Mutational analysis of a minibinder against a MarR family regulator

The target was a bacterial MarR family transcriptional regulator.

Target sequence: MRLRLERVYEPPPHPDGIRILVDRLWPRGLSKAKAGIDFWAKEVAPSNELRDWYQHELEKWPEFRRRYREELKNNDAAVKELIAKLGNGNATLLFGSRELNHNNAVVLKEYLETLR

Starting binder sequence: MKKYKVKDLDEALKVYEKYGILEDAELVADKELKPNLHREALKDKDGNLFLVQQHEDKDKNYYIGVLELKDKNLTKEELEKIIEKYKN

Backbone model:
């Protein structure tokens, strides 16, 4: 399985594989057709409390990463549902943040890759 | 504003489709007011304006709220004010 990360607001690609939104809120102003979202894994997203605390303040990244990994460990049902939807092919995790390198999808991809 | 409890992608899309704002709506303005509360103003193909709200409550219930605005001639600035000040 090859996981890609893509910002949900990018122009529609020629998608290969399933496209899964991993944010807790629906993307502003996007239709399903434009975003190409196949599944919304909102339950795997960081808690509202963690999002509120982090606010993409980069000095907080190591602790955000640690706390979100802890949330994922304690959320086995949502993680298993996501893994089942991802299957064995190529897949894309979609996120809304303008912070491309220090966001929830980055942590989630790393976490899923440790589970192989 | 009419509020719809939504559990998955299909239910969310049905709410947008009910109001004709799923495929051809233009995003005019939006704001994330809190991590669990977002509002946007959408304009459909006929120029009708809609206030759309997402809210997740303490019990993890997720809602989409929709209000069709009577005045089709509201400016972006007026819509931004409505987004910020609207009371449920």
């Amino acid at each position: 399985m090859r996981l890609r990360l893509e910002r949900v607001y990018e122009p529609p690609p020629h998608p290969d594989g399933i496209r899964i939104l991993v944010d807790r809120l629906w993307p502003r102003g996007l239709s399903k057709a434009k975003a190409g979202i196949d599944f919304w894994a909102k339950e795997v997203a960081p808690s509202n409390e963690l999002r509120d605390w982090y606010q993409h303040e980069l000095e907080k990244w190591p602790e955000f990463r640690r706390r979100y990994r802890e949330e994922l460990k304690n959320n086995d049902a949502a993680v298993k549902e996501l893994i089942a939807k991802l299957g064995n092919g190529n897949a894309t995790l979609l996120f809304g943040s303008r912070e491309l390198n220090h966001n929830n999808a980055v942590v989630l991809k790393e976490y899923l890759e440790t589970l192989r | 504003m009419k509020k719809y409890k939504v559990k998955d992608l299909d239910e969310a899309l049905k709410v947008y489709e009910k109001y004709g704002i799923l495929e051809d709506a233009e995003l005019v303005a939006d704001k994330e007011l809190k991590p669990n509360l977002h509002r946007e103003a959408l304009k459909d193909k006929d120029g009708n304006l809609f206030l759309v709200q997402q809210h997740e409550d303490k019990d993890k219930n997720y809602y989409i709220g929709v209000l069709e605005l009577k005045d089709k001639n509201l400016t972006k600035e007026e819509l931004e004010k409505i987004i910020e000040k609207y009371k449920n």

All structures and binding effects described here were predicted computationally, and none was measured.

Round 1 introduced A12L+H38R into the binder. A12, in its first helix, had grazed target W40, and H38, in its third strand, had rested against target R28. Predicted affinity increased greatly, and both mutations were kept. L12 packed against target W26 and W40, while R38 met target L25 despite lying near the target's positive R51. Leucine probably covered the tryptophans better, although neither mutation was tested alone.

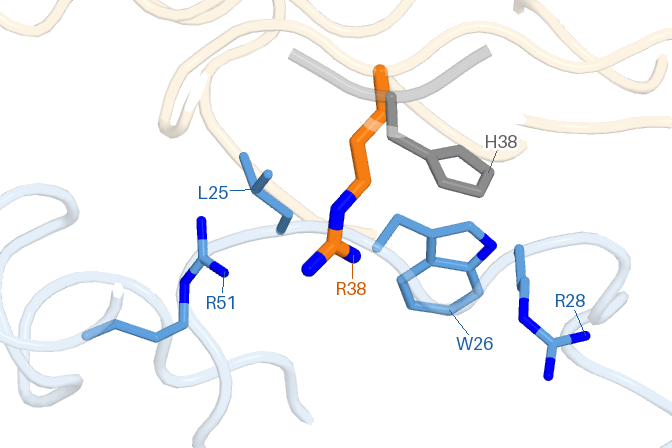
H38R is shown with the old side chain gray, the new one orange, and target L25, W26, R28 and R51 blue. Each close-up shows one of several predicted models, with close polar atoms joined by dashes; the discussion ignores those that don't recur across predictions.

Round 2 tested Y16W+A25D. Binder Y16 had brushed target W26, and loop residue A25 had no stable partner. Predicted affinity was lower than for the best design so far. W16 lay against target L30, and D25 skimmed target S31. The bulkier ring may have fitted poorly.

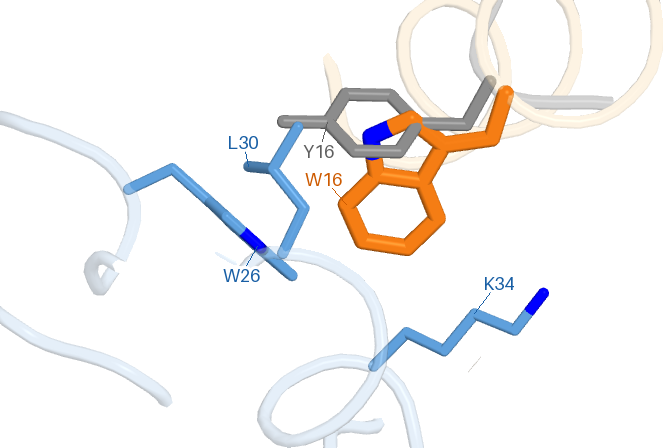
Y16W is shown with target W26, L30 and K34.

In round 3, L13Y+P35K+R38F+Q54L replaced residues touching target K32 (from L13), N48, R51 and D52 (from P35), L25 (from R38) and W26 (from Q54). Predicted affinity decreased sharply. No reliable complex emerged, perhaps partly because leucine could not reproduce the hydrogen bond from Q54 to the target W26 backbone.

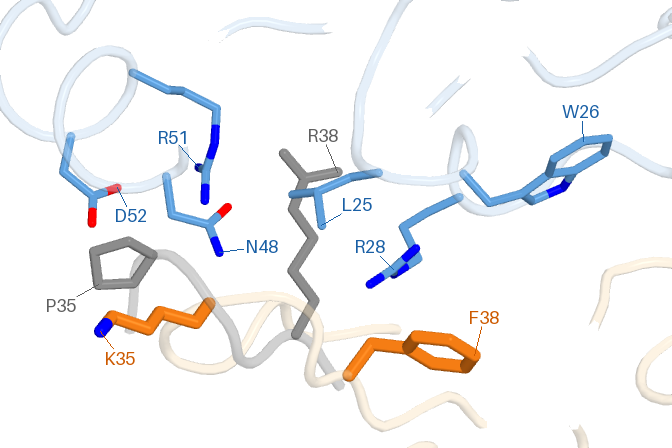
P35K+R38F is shown with target L25, N48, R51 and D52.

Round 4 tried L9S+Q54Y+E56Y. Binder L9 had contacted target W26, K32 and I37, Q54 had bonded to target W26, and E56 had formed salt bridges with target R24 and K42. The combination was predicted to be strongly deleterious. The binder could not be placed with confidence, plausibly because nonpolar and polar anchors were removed together.

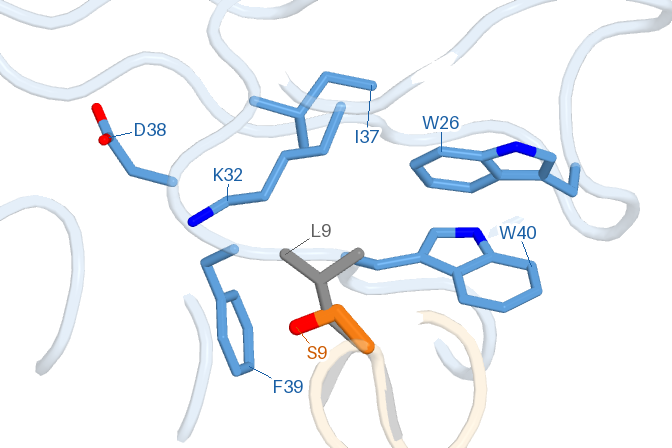
L9S is overlaid on the earlier design's pose, near target W26, K32 and I37.

Round 5 made Y16W+R38I, where the old residues had brushed target W26 and packed against target L25, respectively. Predicted affinity decreased. W16 contacted target W26 and L30, and I38 target L25 and R28, but binder L12 lost target W40. Both variants carrying W16 had fared worse, suggesting that this ring was unhelpful, though it was not isolated.

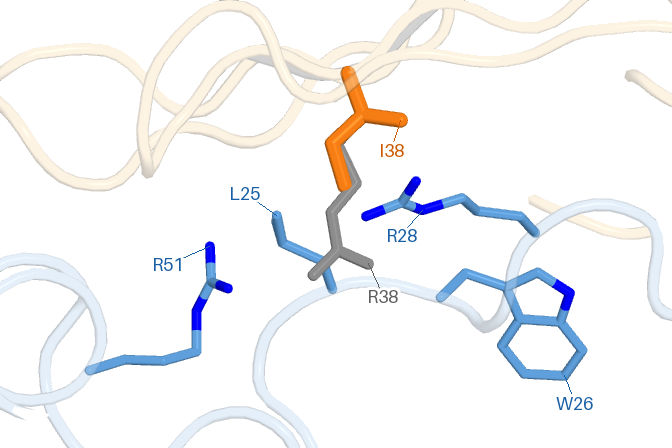
R38I is shown with target L25, R28 and R51.

Round 6 tested L13R+Q54A+Y62A. Binder L13 had touched target K32, Q54 target W26, and the fifth-strand Y62 target L25, W40 and K42. Predicted affinity was much lower. All three replacements made only glancing contacts, and binder L12 again lost target W40. The alanines probably left the target's hydrophobic patch poorly covered.

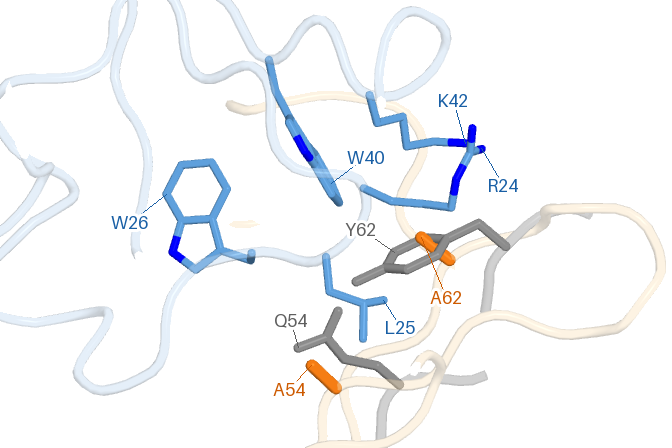
Q54A+Y62A is shown with target L25, W26, W40 and K42.

In round 7, N36T+R38D changed a loop residue grazing target N48 and the arginine on target L25. Predicted affinity decreased greatly. T36 packed against target N48 and D38 formed a salt bridge with target R28, but binder L27 lost target R28 and binder E56 lost its bridge to target K42. The new charge pair apparently did not repay these losses.

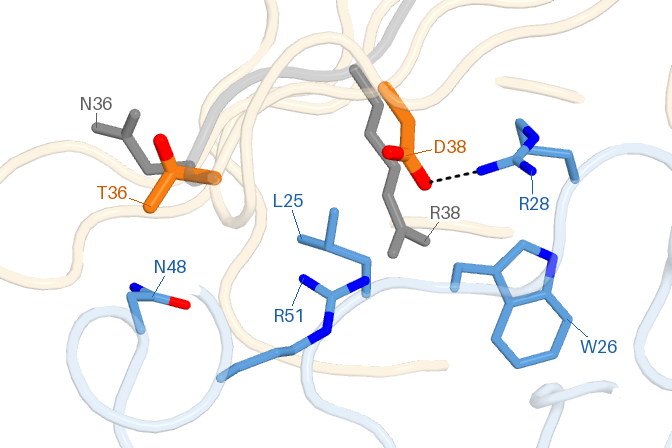
N36T+R38D is shown with target L25, R28 and N48.

Round 8 introduced L13D+P35S+R38M+Q54W at positions that had engaged target K32, the N48 to D52 helix, L25 and W26, respectively. The set was predicted to be highly deleterious. Its binding mode was uncertain, so contacts offered no explanation, although tryptophan may have been too large for position 54.

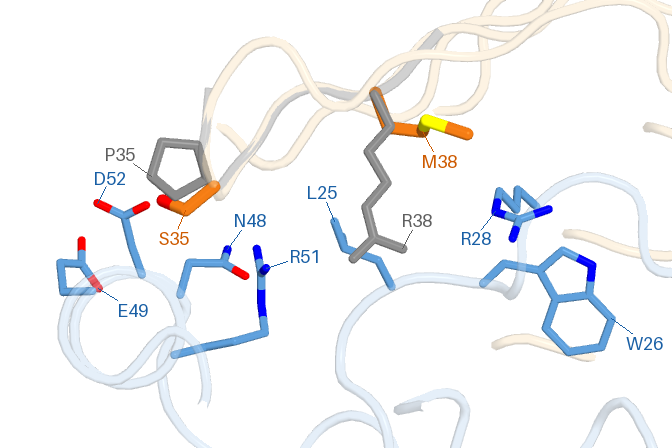
P35S+R38M is overlaid on the earlier design's pose, near target L25, N48, R51 and D52.

Round 9 tested L13E+D30Q. Binder L13 had leaned on target K32, and D30, in the second strand, had formed a salt bridge with target R28. Predicted affinity was lower. E13 hydrogen-bonded to the target K32 backbone, while Q30 merely packed against target R28. Losing the charge pair, or the nonpolar leucine, may have outweighed the new bond.

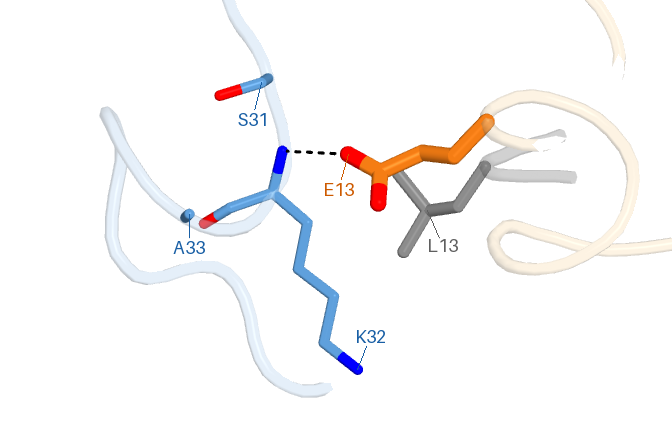
L13E is shown with target S31, K32 and A33.

Round 10 made L13F+E56D. Binder L13 had touched target K32, and E56, in the fourth strand, had engaged target R24, K42 and N48. The pair was predicted to be neutral and was not kept. F13 added packing against target W26, while the shorter D56 retained target R24 and N48 but not K42. Gains and losses seemed to cancel.

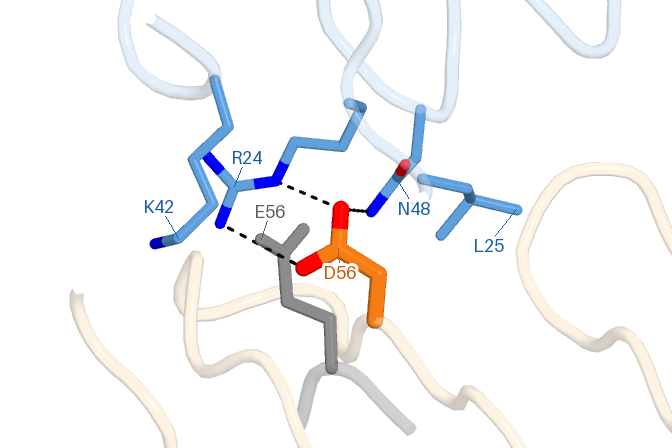
E56D is shown with target R24, K42 and N48.

Round 11 tried L9Q+L22N+N36Y. Binder L9 had packed against target W26, K32 and I37, whereas L22 had only skimmed target S31 and K32, and N36 target N48. Predicted affinity was essentially unchanged, so the round 1 variant remained the best design so far. Q9 lay against both target tryptophans and hydrogen-bonded to the target backbone at I37 and W40, perhaps compensating for its polarity. Y36 packed against target N48, and N22 had no lasting contact.

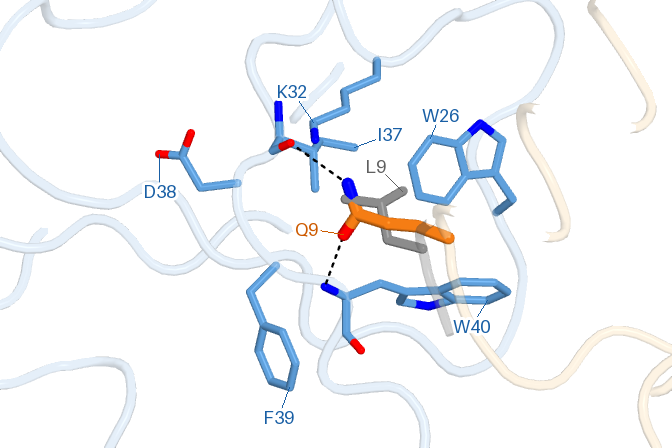
L9Q is shown with target W26, I37 and W40.

Round 12 combined L13F+K34S+E56D. Binder L13 had contacted target K32, and E56 target R24, K42 and N48, while binder K34 had no stable partner. Predicted affinity increased, and all three mutations were carried forward. F13 packed against target W26 and K32, and D56 formed salt bridges with target R24 and R51. Only K34S distinguished this variant from round 10, yet S34 made no persistent contact. Its benefit was presumably indirect, perhaps from reducing positive charge on a binder facing several arginines.

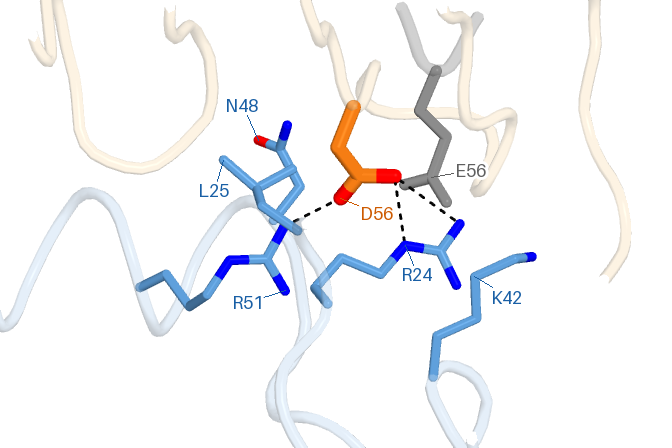
E56D is shown with target R24, K42, N48 and R51.

Round 13 added L9M+K18E+R38N+I82L. Binder L9 had rested on target W26 and W40, and R38 had touched target L25 and bonded to the target W26 backbone. Binder K18 and I82 lacked stable contacts. The set was predicted to be beneficial and became the best design so far. M9 reached target K32 as well as both tryptophans, N38 packed against target R28, and binder E23 gained a hydrogen bond to target S31. E18 and L82 remained unengaged. The flexible methionine or the lower positive charge may have helped, but their effects could not be separated.

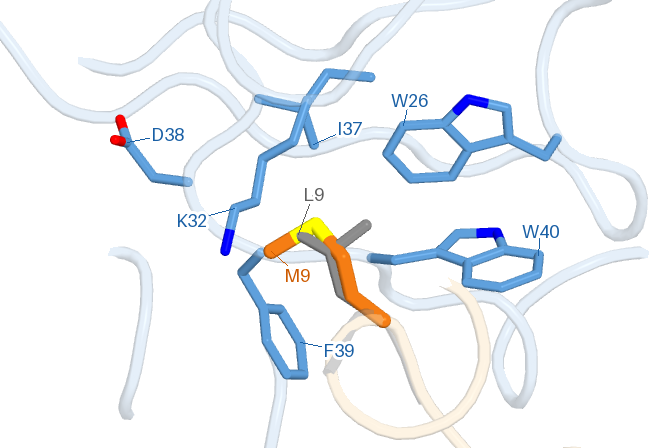
L9M is shown with target W26, K32 and W40.

Round 14 tested N36I+K60R+Y62Q. Binder N36 had hydrogen-bonded to target N48 and R51, the K60 backbone had bonded to target R24, and Y62 had covered target L25 and W40. Predicted affinity decreased steeply. I36 lost the hydrogen bonds, R60 placed its charge near target R24, and Q62 made new polar contacts but left target L25. Any of these could have contributed.

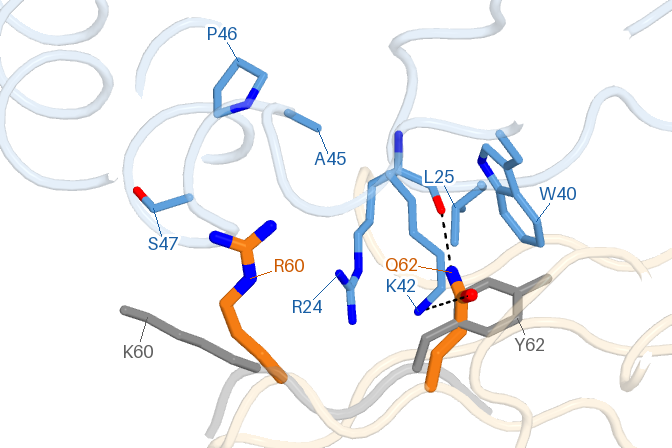
K60R+Y62Q is shown with target R24, L25, W40 and K42.

In round 15, N38I+D56E+L67I+T75S changed the asparagine on target R28, the aspartate bridging target R24 and R51, and two residues without stable contacts. Predicted affinity was far lower. I38 packed against target L25 and R28, E56 paired with target K42 in place of R51, and binder L12 lost target W40. That loss had also accompanied I38 in round 5, whereas E56 had been tolerated earlier, hinting that this isoleucine disturbed the fit.

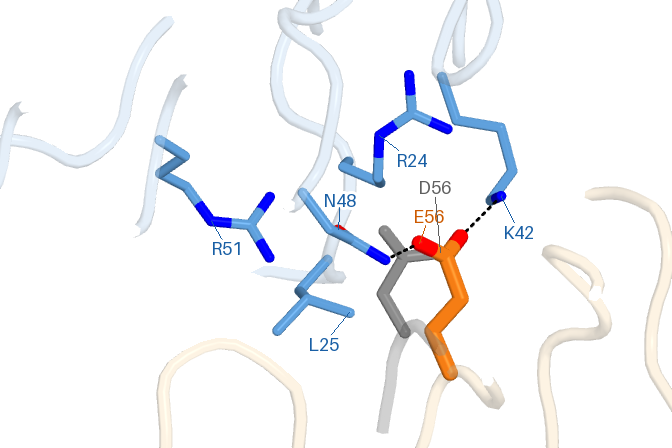
D56E is shown with target R24, K42 and R51.

Round 16 introduced P35H+D56Y+K60Y+Y62Q. Binder P35 had lain against target R51, D52 and Q55, D56 and K60 had both engaged target R24, and Y62 had covered target L25 and W40. The combination was predicted to be strongly deleterious. H35 and Y60 contacted target N48, but binder N36 lost its bonds there, Y56 could form no salt bridges, and Q62 again left target L25. Aromatic packing was apparently a poor substitute for the polar network.

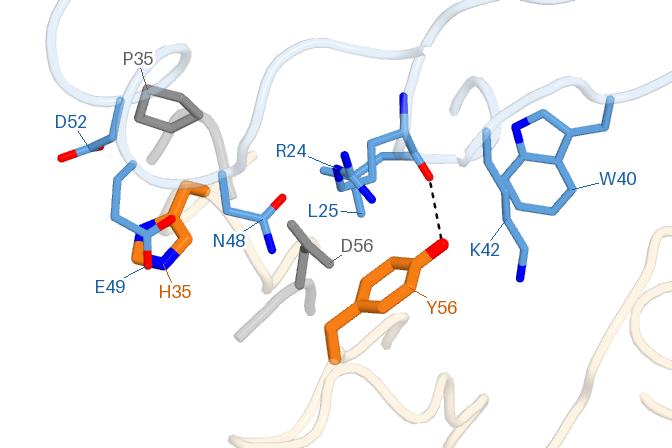
P35H+D56Y is shown with target R24, L25, N48 and D52.

Round 17 made L12M+D56L+Y62Q. Binder L12 had touched both target tryptophans, D56 target R24, N48 and R51, and Y62 target L25 and W40. Predicted affinity decreased greatly. M12 preserved the tryptophan contacts, but L56 only packed against target R24 and N48, and Q62 kept only target W40. The missing carboxylate and ring were the likelier causes.

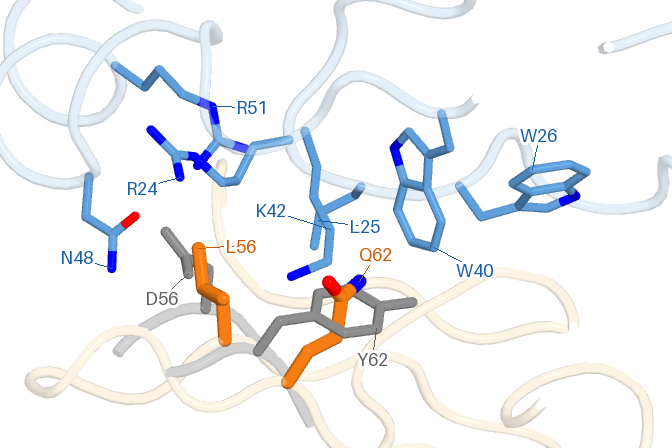
D56L+Y62Q is shown with target R24, L25, W40 and R51.

Round 18 tested E23S+Q54K. Binder E23 had hydrogen-bonded to target S31, and Q54 had packed against target L25 and W26 while bonding to the latter's backbone. Predicted affinity was much lower. Both hydrogen bonds disappeared, leaving only marginal contacts. Lysine probably suited this site poorly, bringing a positive charge near nonpolar side chains and target R28.

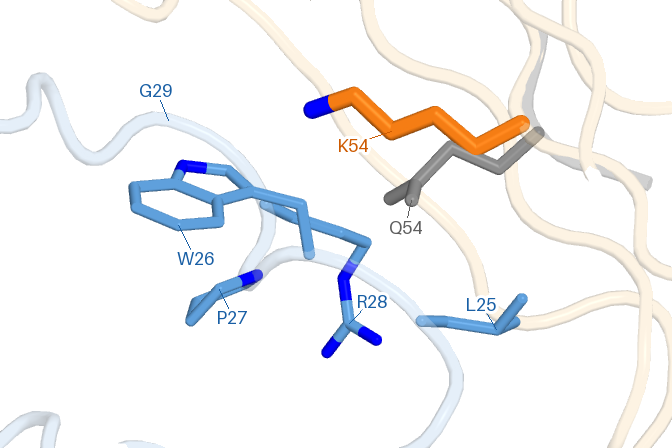
Q54K is shown with target L25, W26, P27, R28 and G29.

Round 19 tried F13M+E23Y+D56K+K58F. Binder F13 had contacted target W26, S31 and K32, E23 target S31, and D56 target R24 and R51, while K58 had grazed target N48 and E49. Predicted affinity decreased sharply. No dependable pose was obtained, possibly because K56 repelled the arginines that aspartate had attracted.

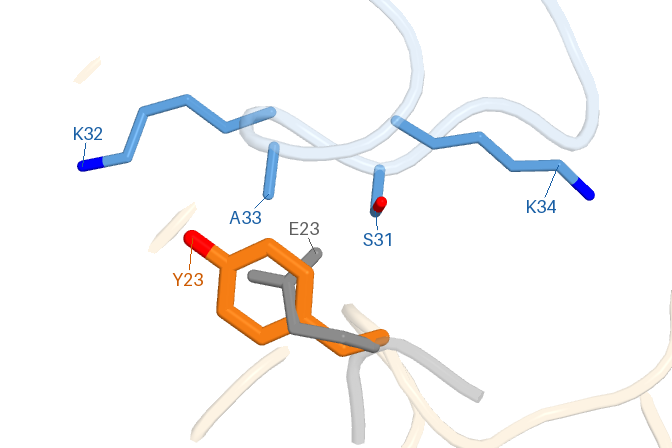
E23Y is overlaid on the earlier design's pose, near target S31 and K32.

The best design overall came from round 13. It carried L9M+A12L+L13F+K18E+K34S+H38N+E56D+I82L, had a confidently modelled interface, and had far higher predicted affinity than the starting binder.

Final binder sequence: MKKYKVKDMDELFKVYEEYGILEDAELVADKELSPNLNREALKDKDGNLFLVQQHDDKDKNYYIGVLELKDKNLTKEELEKLIEKYKN

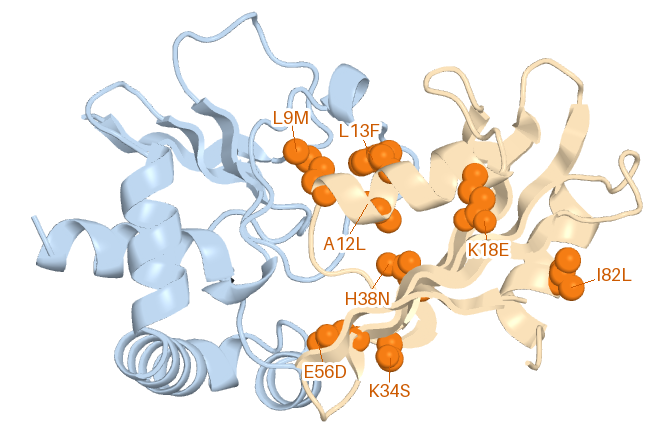
The final complex is shown with the target pale blue, the binder pale orange and the mutated side chains as orange spheres.

Overall, the predictions favored a binder that covered target L25, W26 and W40 with sizeable, mostly nonpolar side chains: M9, L12 and F13 from the first helix and Y62 from the sheet. Position 9 also appeared to accept a glutamine that bonded to the target backbone. Binder Q54 combined packing with a hydrogen bond to the target W26 backbone. Around this patch, the predictions favored acidic residues at binder position 30, facing target R28, and position 56, facing target R24 and R51. These were supported by binder P35 and N36 against the target helix bearing N48 and R51, N38 against target R28, and E23 bonding to target S31.

The predictions disfavored variants that replaced binder Q54, Y62 or P35, removed the negative charge at position 30 or 56, or placed tryptophan at 16, a charged residue at 13, or a hydrophobic or acidic residue at 38. Because mutations were always made in groups, these preferences for individual positions remained inferences.